# Nanobody design against a YolD-like family protein

The target is a YolD-like family protein from Thermoactinomycetaceae.

Target sequence: MLAASFHKWYETQRHNMVTNRPAATYHPPARDEDERQYMTFLLEESYELQKPVIVIYAGKYSPLQFYGRIKKIHPYEEWFIMANGEWKKKITFDQLIEVDPL

Starting nanobody, numbered sequentially along the chain: QVQLVESGGGMVQPGGSLRLSCAASGFTFSIFLMHWVRRAPGKGPEWVSTITLRGRRTSYADSVEGRFTISRDNAKNTLYLQMNSLKPEDTALYYCAKGTLNGSDDDLKYWGQGTQVTVSS

Predicted starting complex, target first:
């Protein structure tokens, strides 16, 4: 059976545009300040200890996840970088949905 | 080998309910986001819902919010979708999908042929 990528499905549909239906996009709910502070603490802990975490963040069409370690936190510009082997991902604080410390 | 097997589809009248299940095997179920995606005839895939690895957070497409409920049982490696107040627009082939650990959905698998949900009078 063909494995199908969620993002590839949307990009293929829009590229080949047989219909004019707009692609649905994902908009995460607002988070309260206590949740943001706790998630920031977990990111800083992963950075200081080089401890892997799973970050769940808002993708264009759905939530996505990244497993890895925090390599850089830029608190003034409100983003961070995660890495796992050859993969790196820059995630902004407003994309952040959940940090799971495992 | 990753396997995802959807079940529980069928024919119902508008306003009816169905509960879909997805049996997962071949991977560590409890550390992945799990999704439901549907494909209606003649249309591209539509994301329906996502649940986080411990089930702490759930999210839904606007078209189903308030009517559908995603859940998971990590002890049974099973994902569920409770669908209430079904509408003809919900008619589609429903697939469960596994997230990836690198922010890509290239590892998404749709097991079997999915499970067909048909809502008509």
């Amino acid at each position: 059976m063909l494995a199908a990528s969620f993002h590839k499905w949307y990009e293929t549909q829009r590229h080949n545009m047989v219909t004019n239906r707009p692609a649905a996009t994902y908009h995460p709910p607002a988070r309260d300040e206590d949740e943001r502070q706790y998630m920031t603490f977990l990111l800083e802990e992963s950075y200081e200890l080089q401890k892997p975490v799973i970050v769940i963040y808002a993708g264009k069409y759905s939530p996505l996840q990244f497993y890895g370690r925090i390599k850089k936190i830029h608190p003034y510009e409100e983003w961070f970088i995660m890495a796992n082997g050859e993969w790196k991902k820059k995630i902004t604080f407003d994309q952040l949905i959940e940090v799971d410390p495992l | 080998q990753v396997q995802l097997v959807e079940s529980g589809g069928g024919m119902v009248q508008p306003g009816g309910s169905l509960r879909l299940s997805c049996a997962a095997s071949g991977f560590t179920f409890s550390i992945f986001l799990m999704h439901w995606v549907r494909r209606a005839p003649g249309k591209g895939p539509e994301w329906v819902s996502t649940i986080t690895l411990r089930g702490r957070r759930t999210s839904y497409a606007d078209s189903v919010e308030g009517r559908f409920t995603i859940s998971r049982d990590n002890a049974k490696n099973t994902l569920y979708l409770q669908m209430n107040s079904l509408k003809p627009e919900d008619t589609a082939l429903y697939y469960c999908a596994k997230g990836t650990l690198n922010g890509s959905d290239d590892d998404l698998k749709y097991w079997g042929q999915g499970t067909q949900v048909t809502v008509s009078s």

However plausible they look, the structures and binding effects described here are computed predictions, not measurements.

## Step 1: D105→E

The swap D105→E lengthens an acidic side chain in the binder's CDR3 that only grazes target H7 and K8. Predicted stability is about unchanged, so the starting design stays. E105 brushes target H7 and L64, apparently without finding a firm partner.

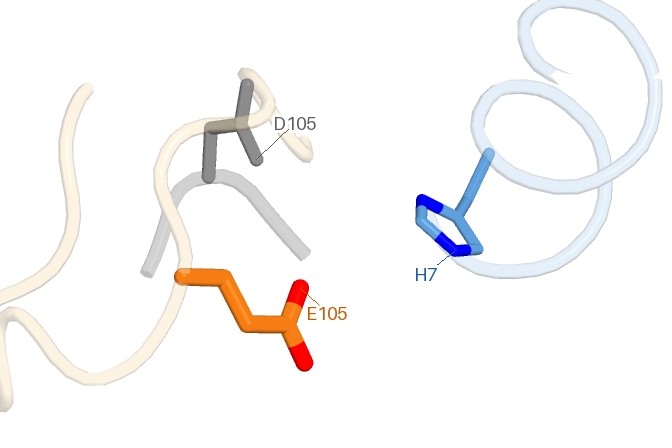
D105→E near target H7, with the old binder overlaid on the new pose, the old side chain gray, the new one orange and the target blue. Each close-up shows one of several predicted models, with close polar atoms joined by dashes; only those that persist from model to model count as bonds in the text.

## Step 2: L101→F

In CDR3, L101→F replaces a leucine that rests against target Q65 and Y67 and hydrogen-bonds through its backbone to target Y67 and N84. The swap is predicted to be neutral and is dropped. F101 keeps both interactions with target Y67, which may be the ones that matter most here.

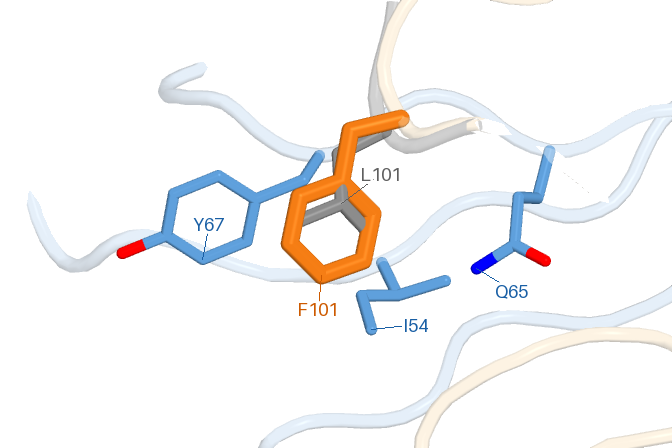
L101→F beside target I54, Q65 and Y67.

## Step 3: L101→S, G103→M, D105→Q, D106→Q

Four CDR3 residues change together. Binder L101 lies against target Q65 and Y67, and binder G103 pairs backbone to backbone with target Q65. The two aspartates merely skim target S5, H7 and K8.

The set is predicted to destabilize the complex and is discarded. The binder shifts, with its S101 hydrogen-bonding to target Q65 and its new glutamines meeting target L64, W9 and Y10. M103 has no lasting contact. Losing the glycine's backbone pairing is a plausible cause, though no swap is isolated.

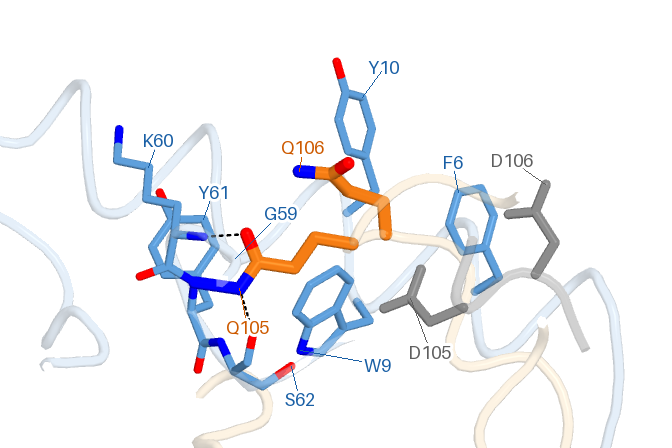
D105→Q and D106→Q near target F6, W9, Y10 and G59 to S62, with the old binder overlaid on the new pose.

## Step 4: R57→T

In CDR2, R57→T removes an arginine that forms salt bridges with target E35 and E98, lies against target I97 and E98, and hydrogen-bonds to the I97 backbone. The swap is predicted to stabilize the complex, and this becomes the best design so far.

T57 still contacts target I97 and hydrogen-bonds to target E98, which also gains packing and a hydrogen bond from binder T52. A short hydroxyl side chain probably lets the glutamate settle against both threonines. Exposed salt bridges can be worth less than they appear, because water competes for the charges and a long side chain must give up mobility.

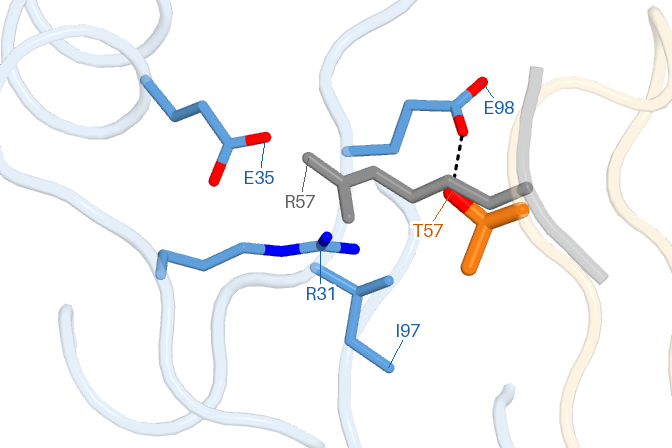
R57→T with target R31, E35, I97 and E98.

## Step 5: F32→T, L33→Y, T57→I, N102→F

In CDR1, F32 grazes target Q65, while L33 nestles among target I56, P63, L64 and Q65. Binder T57 engages target I97 and E98, and N102 in CDR3 leans on target W87.

Together the swaps are predicted to destabilize the complex, and none is kept. In a shifted pose, binder I57 and F102 find additional neighbors, but Y33 retains only packing with target Q65. The hydrogen bonds from binder positions 52 and 57 to target E98 also disappear. Either loss could outweigh the new packing.

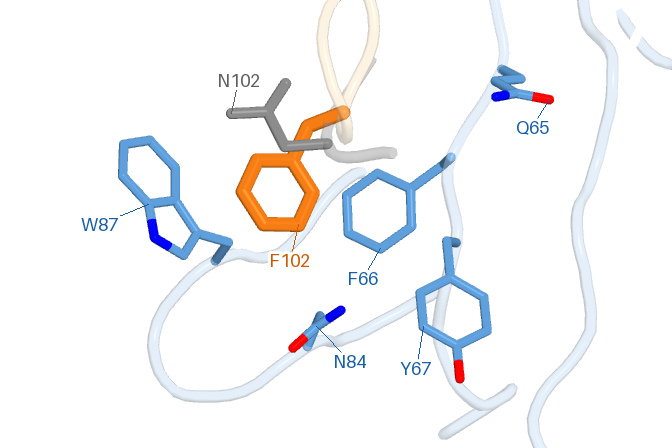
N102→F among target Q65, F66, Y67, N84 and W87.

## Step 6: L33→N, T52→F, R56→Y, D106→Q

Binder L33 occupies the patch formed by target I56 and P63 to Q65. In CDR2, T52 touches target I56 and hydrogen-bonds to target E98, against which binder R56 also rests. D106 in CDR3 has no stable partner.

Strong destabilization is predicted, and the set is rejected. The binder moves, N33 almost loses contact, and F52 takes over the leucine's patch at the expense of the bond to target E98. Binder Y56 stays against that glutamate, and Q106 brushes target F6. An aromatic ring arriving from CDR2 seems a poor substitute for the original arrangement, although the blame cannot be divided.

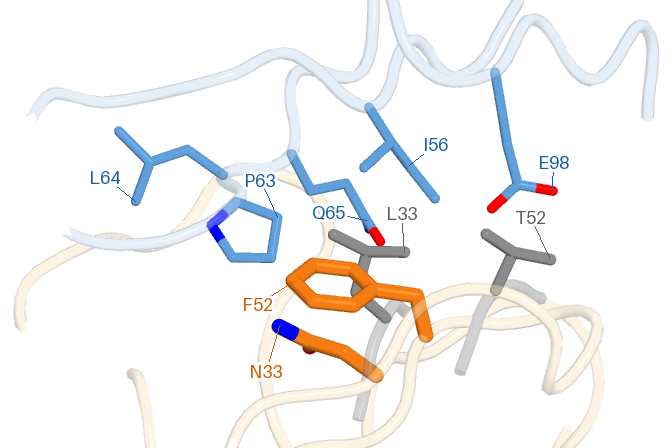
T52→F and L33→N with target I56, P63, L64, Q65 and E98.

## Step 7: T100→S

T100→S trims a methyl group from a CDR3 residue in faint contact with target Q65. The model predicts little change in stability, and threonine stays. S100 is just as peripheral. The pose moves and contacts with target Y10 and M17 drop away, suggesting that they contribute little.

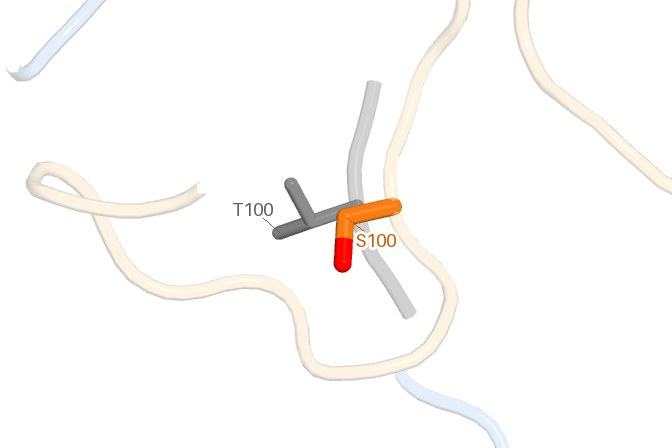
T100→S, with no target residue near enough to draw.

## Step 8: L33→H

L33→H alters only the CDR1 leucine that sits among target I56, P63, L64 and Q65 and bonds to Q65 through its backbone. This is predicted to destabilize the complex greatly, so leucine remains. No reliable pose emerges from which to read new contacts. A flat, polar ring presumably suits this largely nonpolar patch much less well than a branched hydrocarbon.

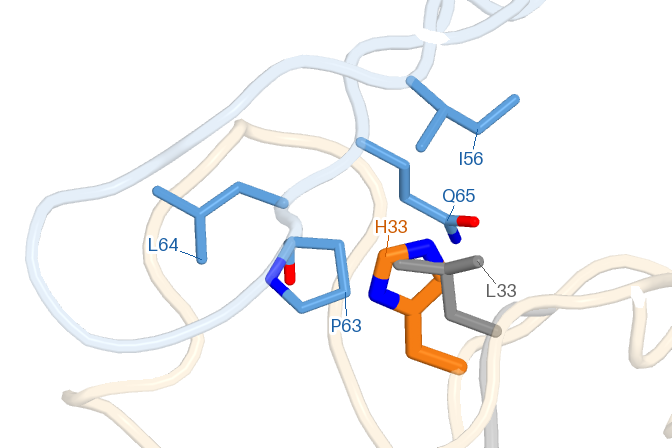
L33→H with target I56, P63, L64 and Q65.

## Step 9: D105→L

D105→L makes a CDR3 position hydrophobic where, in the best design so far, it has no persistent contact. The complex is predicted to be about as stable as before, and the swap is left out. L105 reaches target Y10, but binder L108 loses its backbone hydrogen bond to that tyrosine, so the changes may cancel.

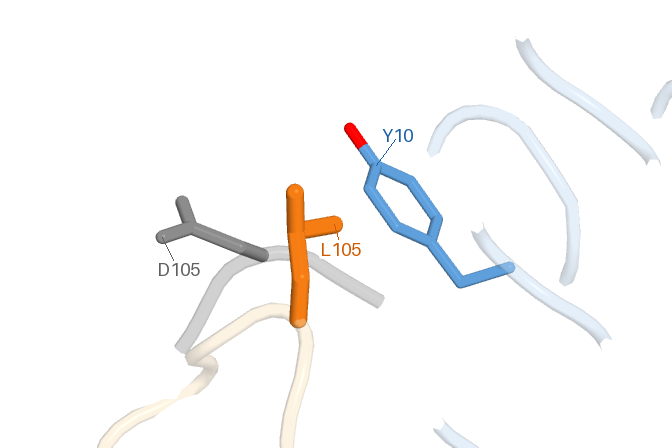
D105→L beside target Y10, with the old binder overlaid on the new pose.

## Step 10: L108→I

L108→I moves the side-chain branch of a CDR3 residue whose backbone bonds to target Y10. It is predicted neither to stabilize nor to destabilize the complex appreciably, and is not adopted. I108 lies against target F6 instead. Contacts near the target's N-terminus appear interchangeable.

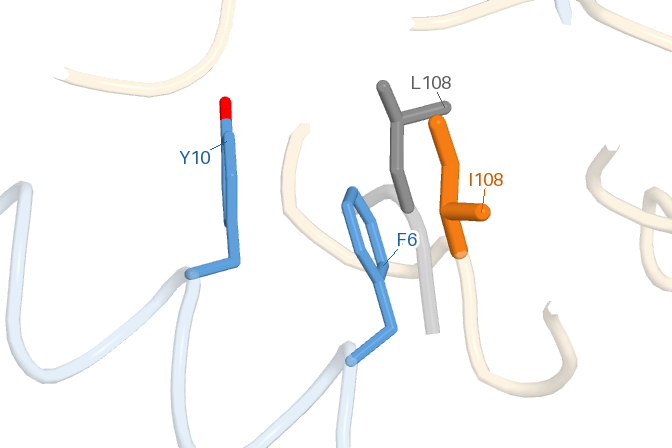
L108→I with target F6 and Y10.

## Step 11: I31→E, T57→W, L101→V, G103→F

I31 in CDR1 bonds through its backbone to target Q65, and binder T57 bonds to target E98. In CDR3, the L101 backbone pairs with target Y67, and the G103 backbone bonds to target Y57 and Q65.

The prediction is a destabilized complex, so the best design so far stands. In the altered pose, E31 keeps its backbone bond. W57 spreads over target P29, P63 and I97, and V101 over target Q65 to Y67, while F103 only skims target Y57. The hydrogen bonds at these last three binder positions are gone, and extra packing probably fails to repay their loss.

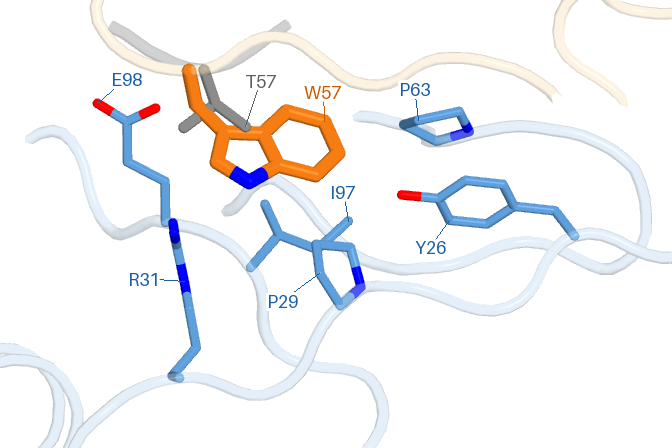
T57→W among target Y26, P29, R31, P63, I97 and E98.

## Step 12: F32→Y, N102→M, L108→N, K109→A

Binder F32 lightly touches target Q65. In CDR3, N102 rests on target W87, the L108 backbone bonds to target Y10, and K109 grazes that same tyrosine.

Predicted stability hardly moves, and the set is not carried forward. With the binder repositioned, M102 meets target F66, N84 and W87, and A109 meets target S5 and F6. Binder Y32 remains marginal and N108 loses contact. Gains and losses may balance, so the individual swaps need not be neutral.

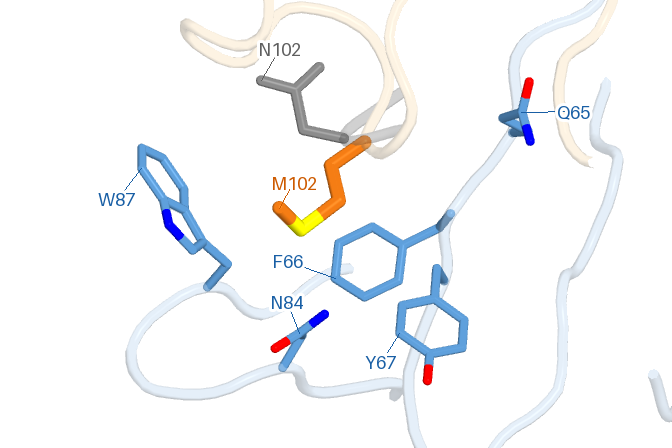
N102→M among target Q65, F66, Y67, N84 and W87.

## Step 13: F32→Y, L101→Y, S104→I, D105→F

F32 in CDR1 scarcely reaches target Q65. In CDR3, L101 contacts target Q65 and Y67, whereas S104 and D105 have no regular partners. The four swaps are predicted to stabilize the complex, and all enter the best design so far.

The pose adjusts, placing Y101 against target I54 and Y67, I104 against target F66 and W87, and F105 against target W87. Binder N102 gains a hydrogen bond to the backbone of target Y67, and the backbone of binder T57 gains one to target E98. Binder Y32 stays peripheral. Covering the target's aromatic surface with nonpolar side chains is a likely benefit, but the credit belongs to the group.

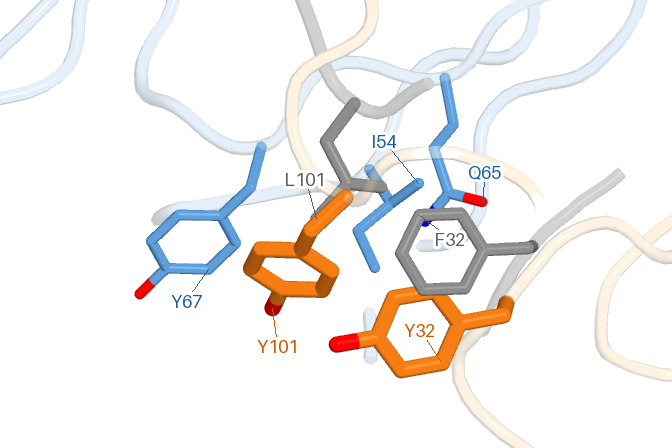
L101→Y and F32→Y with target I54, Q65 and Y67.

## Step 14: H35→L

H35→L replaces a CDR1 histidine that makes only glancing contact with target S62 and P63. A large destabilization is predicted, and histidine is retained.

L35 still brushes target S62, so local contacts do not explain the result. However, the binder shifts and loses both hydrogen bonds gained in step 13, along with the packing of its R54 against target D100. The histidine may support the shape of the binding loops from beneath.

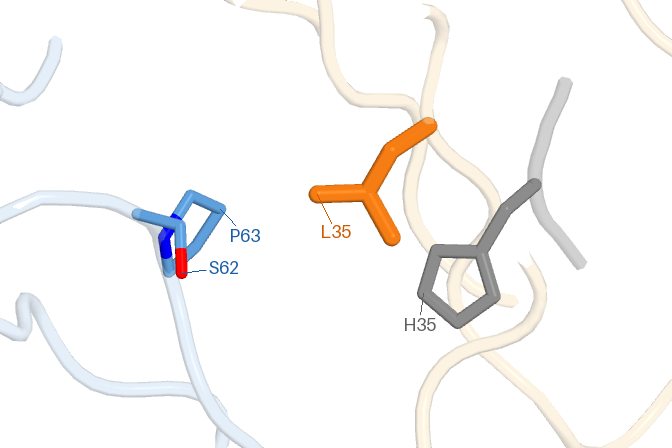
H35→L near target S62 and P63.

## Step 15: K109→G

K109→G removes a CDR3 side chain that now has no consistent contact with the target. The swap is predicted to stabilize the complex and joins the best design so far. G109 has no partner either, so contacts offer no explanation. Glycine might allow a backbone conformation that helps seat the loop.

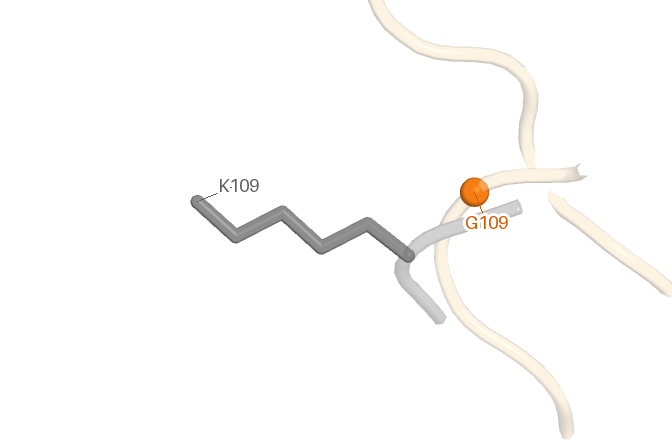
K109→G, with the old binder overlaid on the new pose and no target residue near enough to draw.

## Step 16: L53→N

In CDR2, L53→N puts an amide in place of a leucine lying against target I54. Because this is predicted to destabilize the complex, leucine stays. N53 hydrogen-bonds to target D100, but target I54 loses its packing with both this position and binder Y101. The new polar bond probably cannot make up for breaking a small hydrophobic cluster.

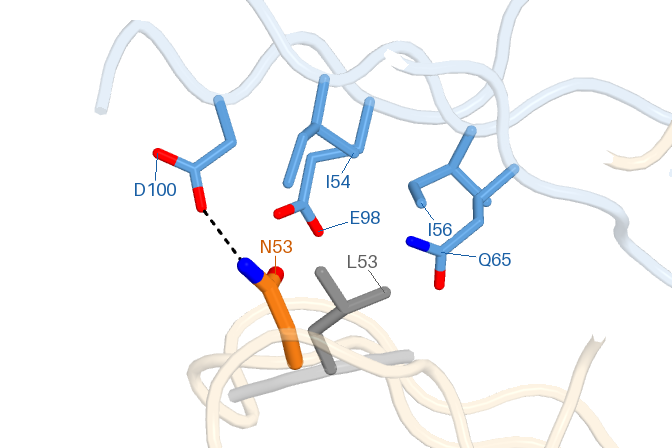
L53→N with target I54, I56, Q65, E98 and D100.

## Step 17: R54→K

R54→K exchanges basic residues in CDR2, where arginine lies along target D100 and forms a salt bridge with it. No clear change in stability is predicted, and arginine is kept. K54 preserves the salt bridge without the packing, which suggests that charge matters more than shape here.

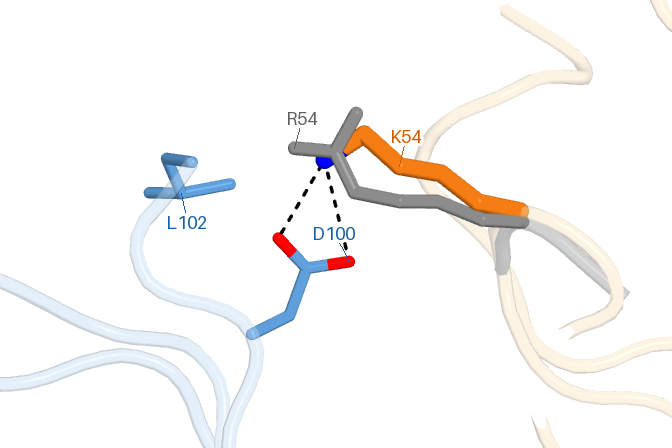
R54→K beside target D100 and L102.

## Step 18: Y32→N, T52→Y, R54→H, T100→L

Binder Y32 and T100 both sit at the fringe of target Q65. In CDR2, T52 touches target I56 and bonds to target E98, while R54 pairs with target D100.

The combination is predicted to destabilize the complex severely and is set aside. Binder N32 and L100 remain marginal. Y52 contacts target I56, P63, I97 and E98 but lacks the threonine's hydrogen bond, and H54 makes no salt bridge. Binder S59 also loses its hydrogen bond to target Y26. Disruption of the polar contacts around CDR2 is the likeliest reading.

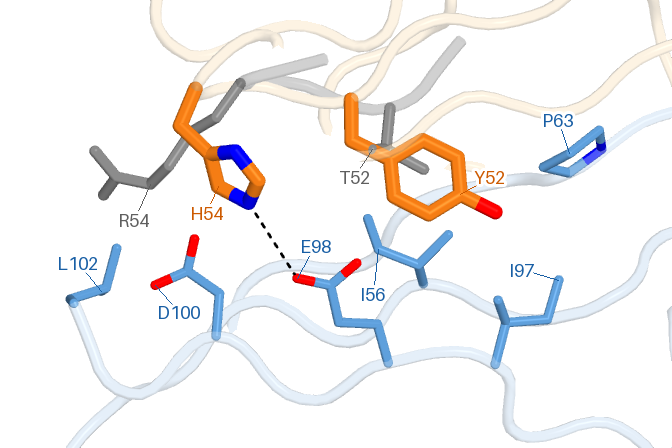
T52→Y and R54→H with target I56, P63, I97, E98, D100 and L102.

## Step 19: N102→F

N102→F now comes alone. This CDR3 asparagine rests on target F66 and hydrogen-bonds to target N84 and the backbone of target Y67. The swap is predicted to destabilize the complex and is not kept.

F102 touches the same residues but cannot make the amide's hydrogen bonds, and binder Y101 slips off target I54. The lost bonds probably account for the cost. Methionine was tolerated within the set in step 12, but the asparagine had not yet acquired those bonds.

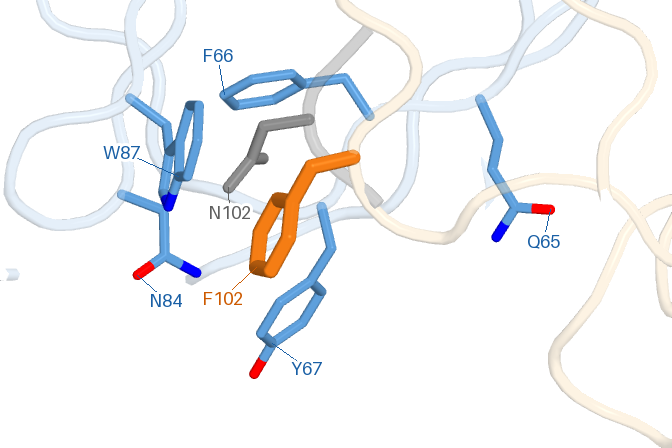
N102→F with target Q65, F66, Y67, N84 and W87.

## The resulting design

The overall best design is the one from step 15, carrying F32→Y, R57→T, L101→Y, S104→I, D105→F and K109→G. Together these swaps are predicted to stabilize the complex greatly relative to the start, and the interface is modelled with confidence.

Final sequence: QVQLVESGGGMVQPGGSLRLSCAASGFTFSIYLMHWVRRAPGKGPEWVSTITLRGRTTSYADSVEGRFTISRDNAKNTLYLQMNSLKPEDTALYYCAKGTYNGIFDDLGYWGQGTQVTVSS

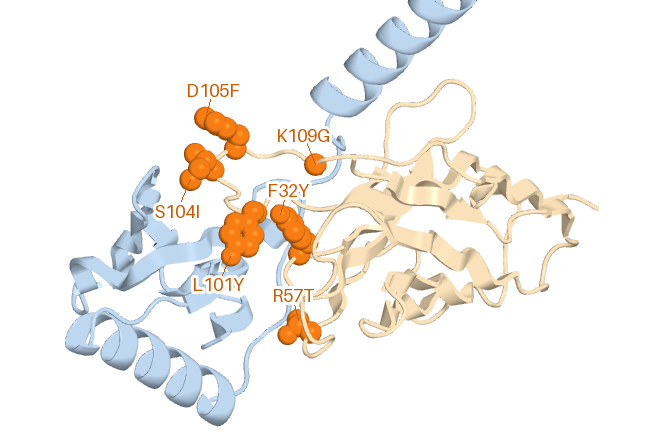
The whole final complex, with the target pale blue, the binder pale orange and the side chains that differ from the start as orange spheres.

## What this target wants from a binder

The predictions favor leucine at binder position 33, against target I56 and P63 to Q65, and another at 53, against target I54. They also favor keeping binder H35, despite its slight direct contact.

Along the target's acidic stretch, the preference is for small hydroxyl side chains at binder positions 52 and 57, bonding to target E98. Binder position 54 accepts either arginine or lysine opposite target D100.

In CDR3, the favored arrangement has N102 bonding to target Y67 and N84, and G103 pairing with the backbone of target Q65. Binder Y101, I104 and F105 are favored as part of a group that brings nonpolar surface to target I54, F66, Y67 and W87. Glycine is preferred to lysine at binder position 109, possibly for its effect on the loop.

The predictions argue against polar replacements at binder positions 33 and 53, and against phenylalanine at 102. Bulky residues at 52, 57 and 103 also look unfavorable, though they appear only in combined swaps. Extra contacts near the target's N-terminus bring little predicted benefit, and added packing tends to be a poor trade when it displaces the central hydrogen bonds.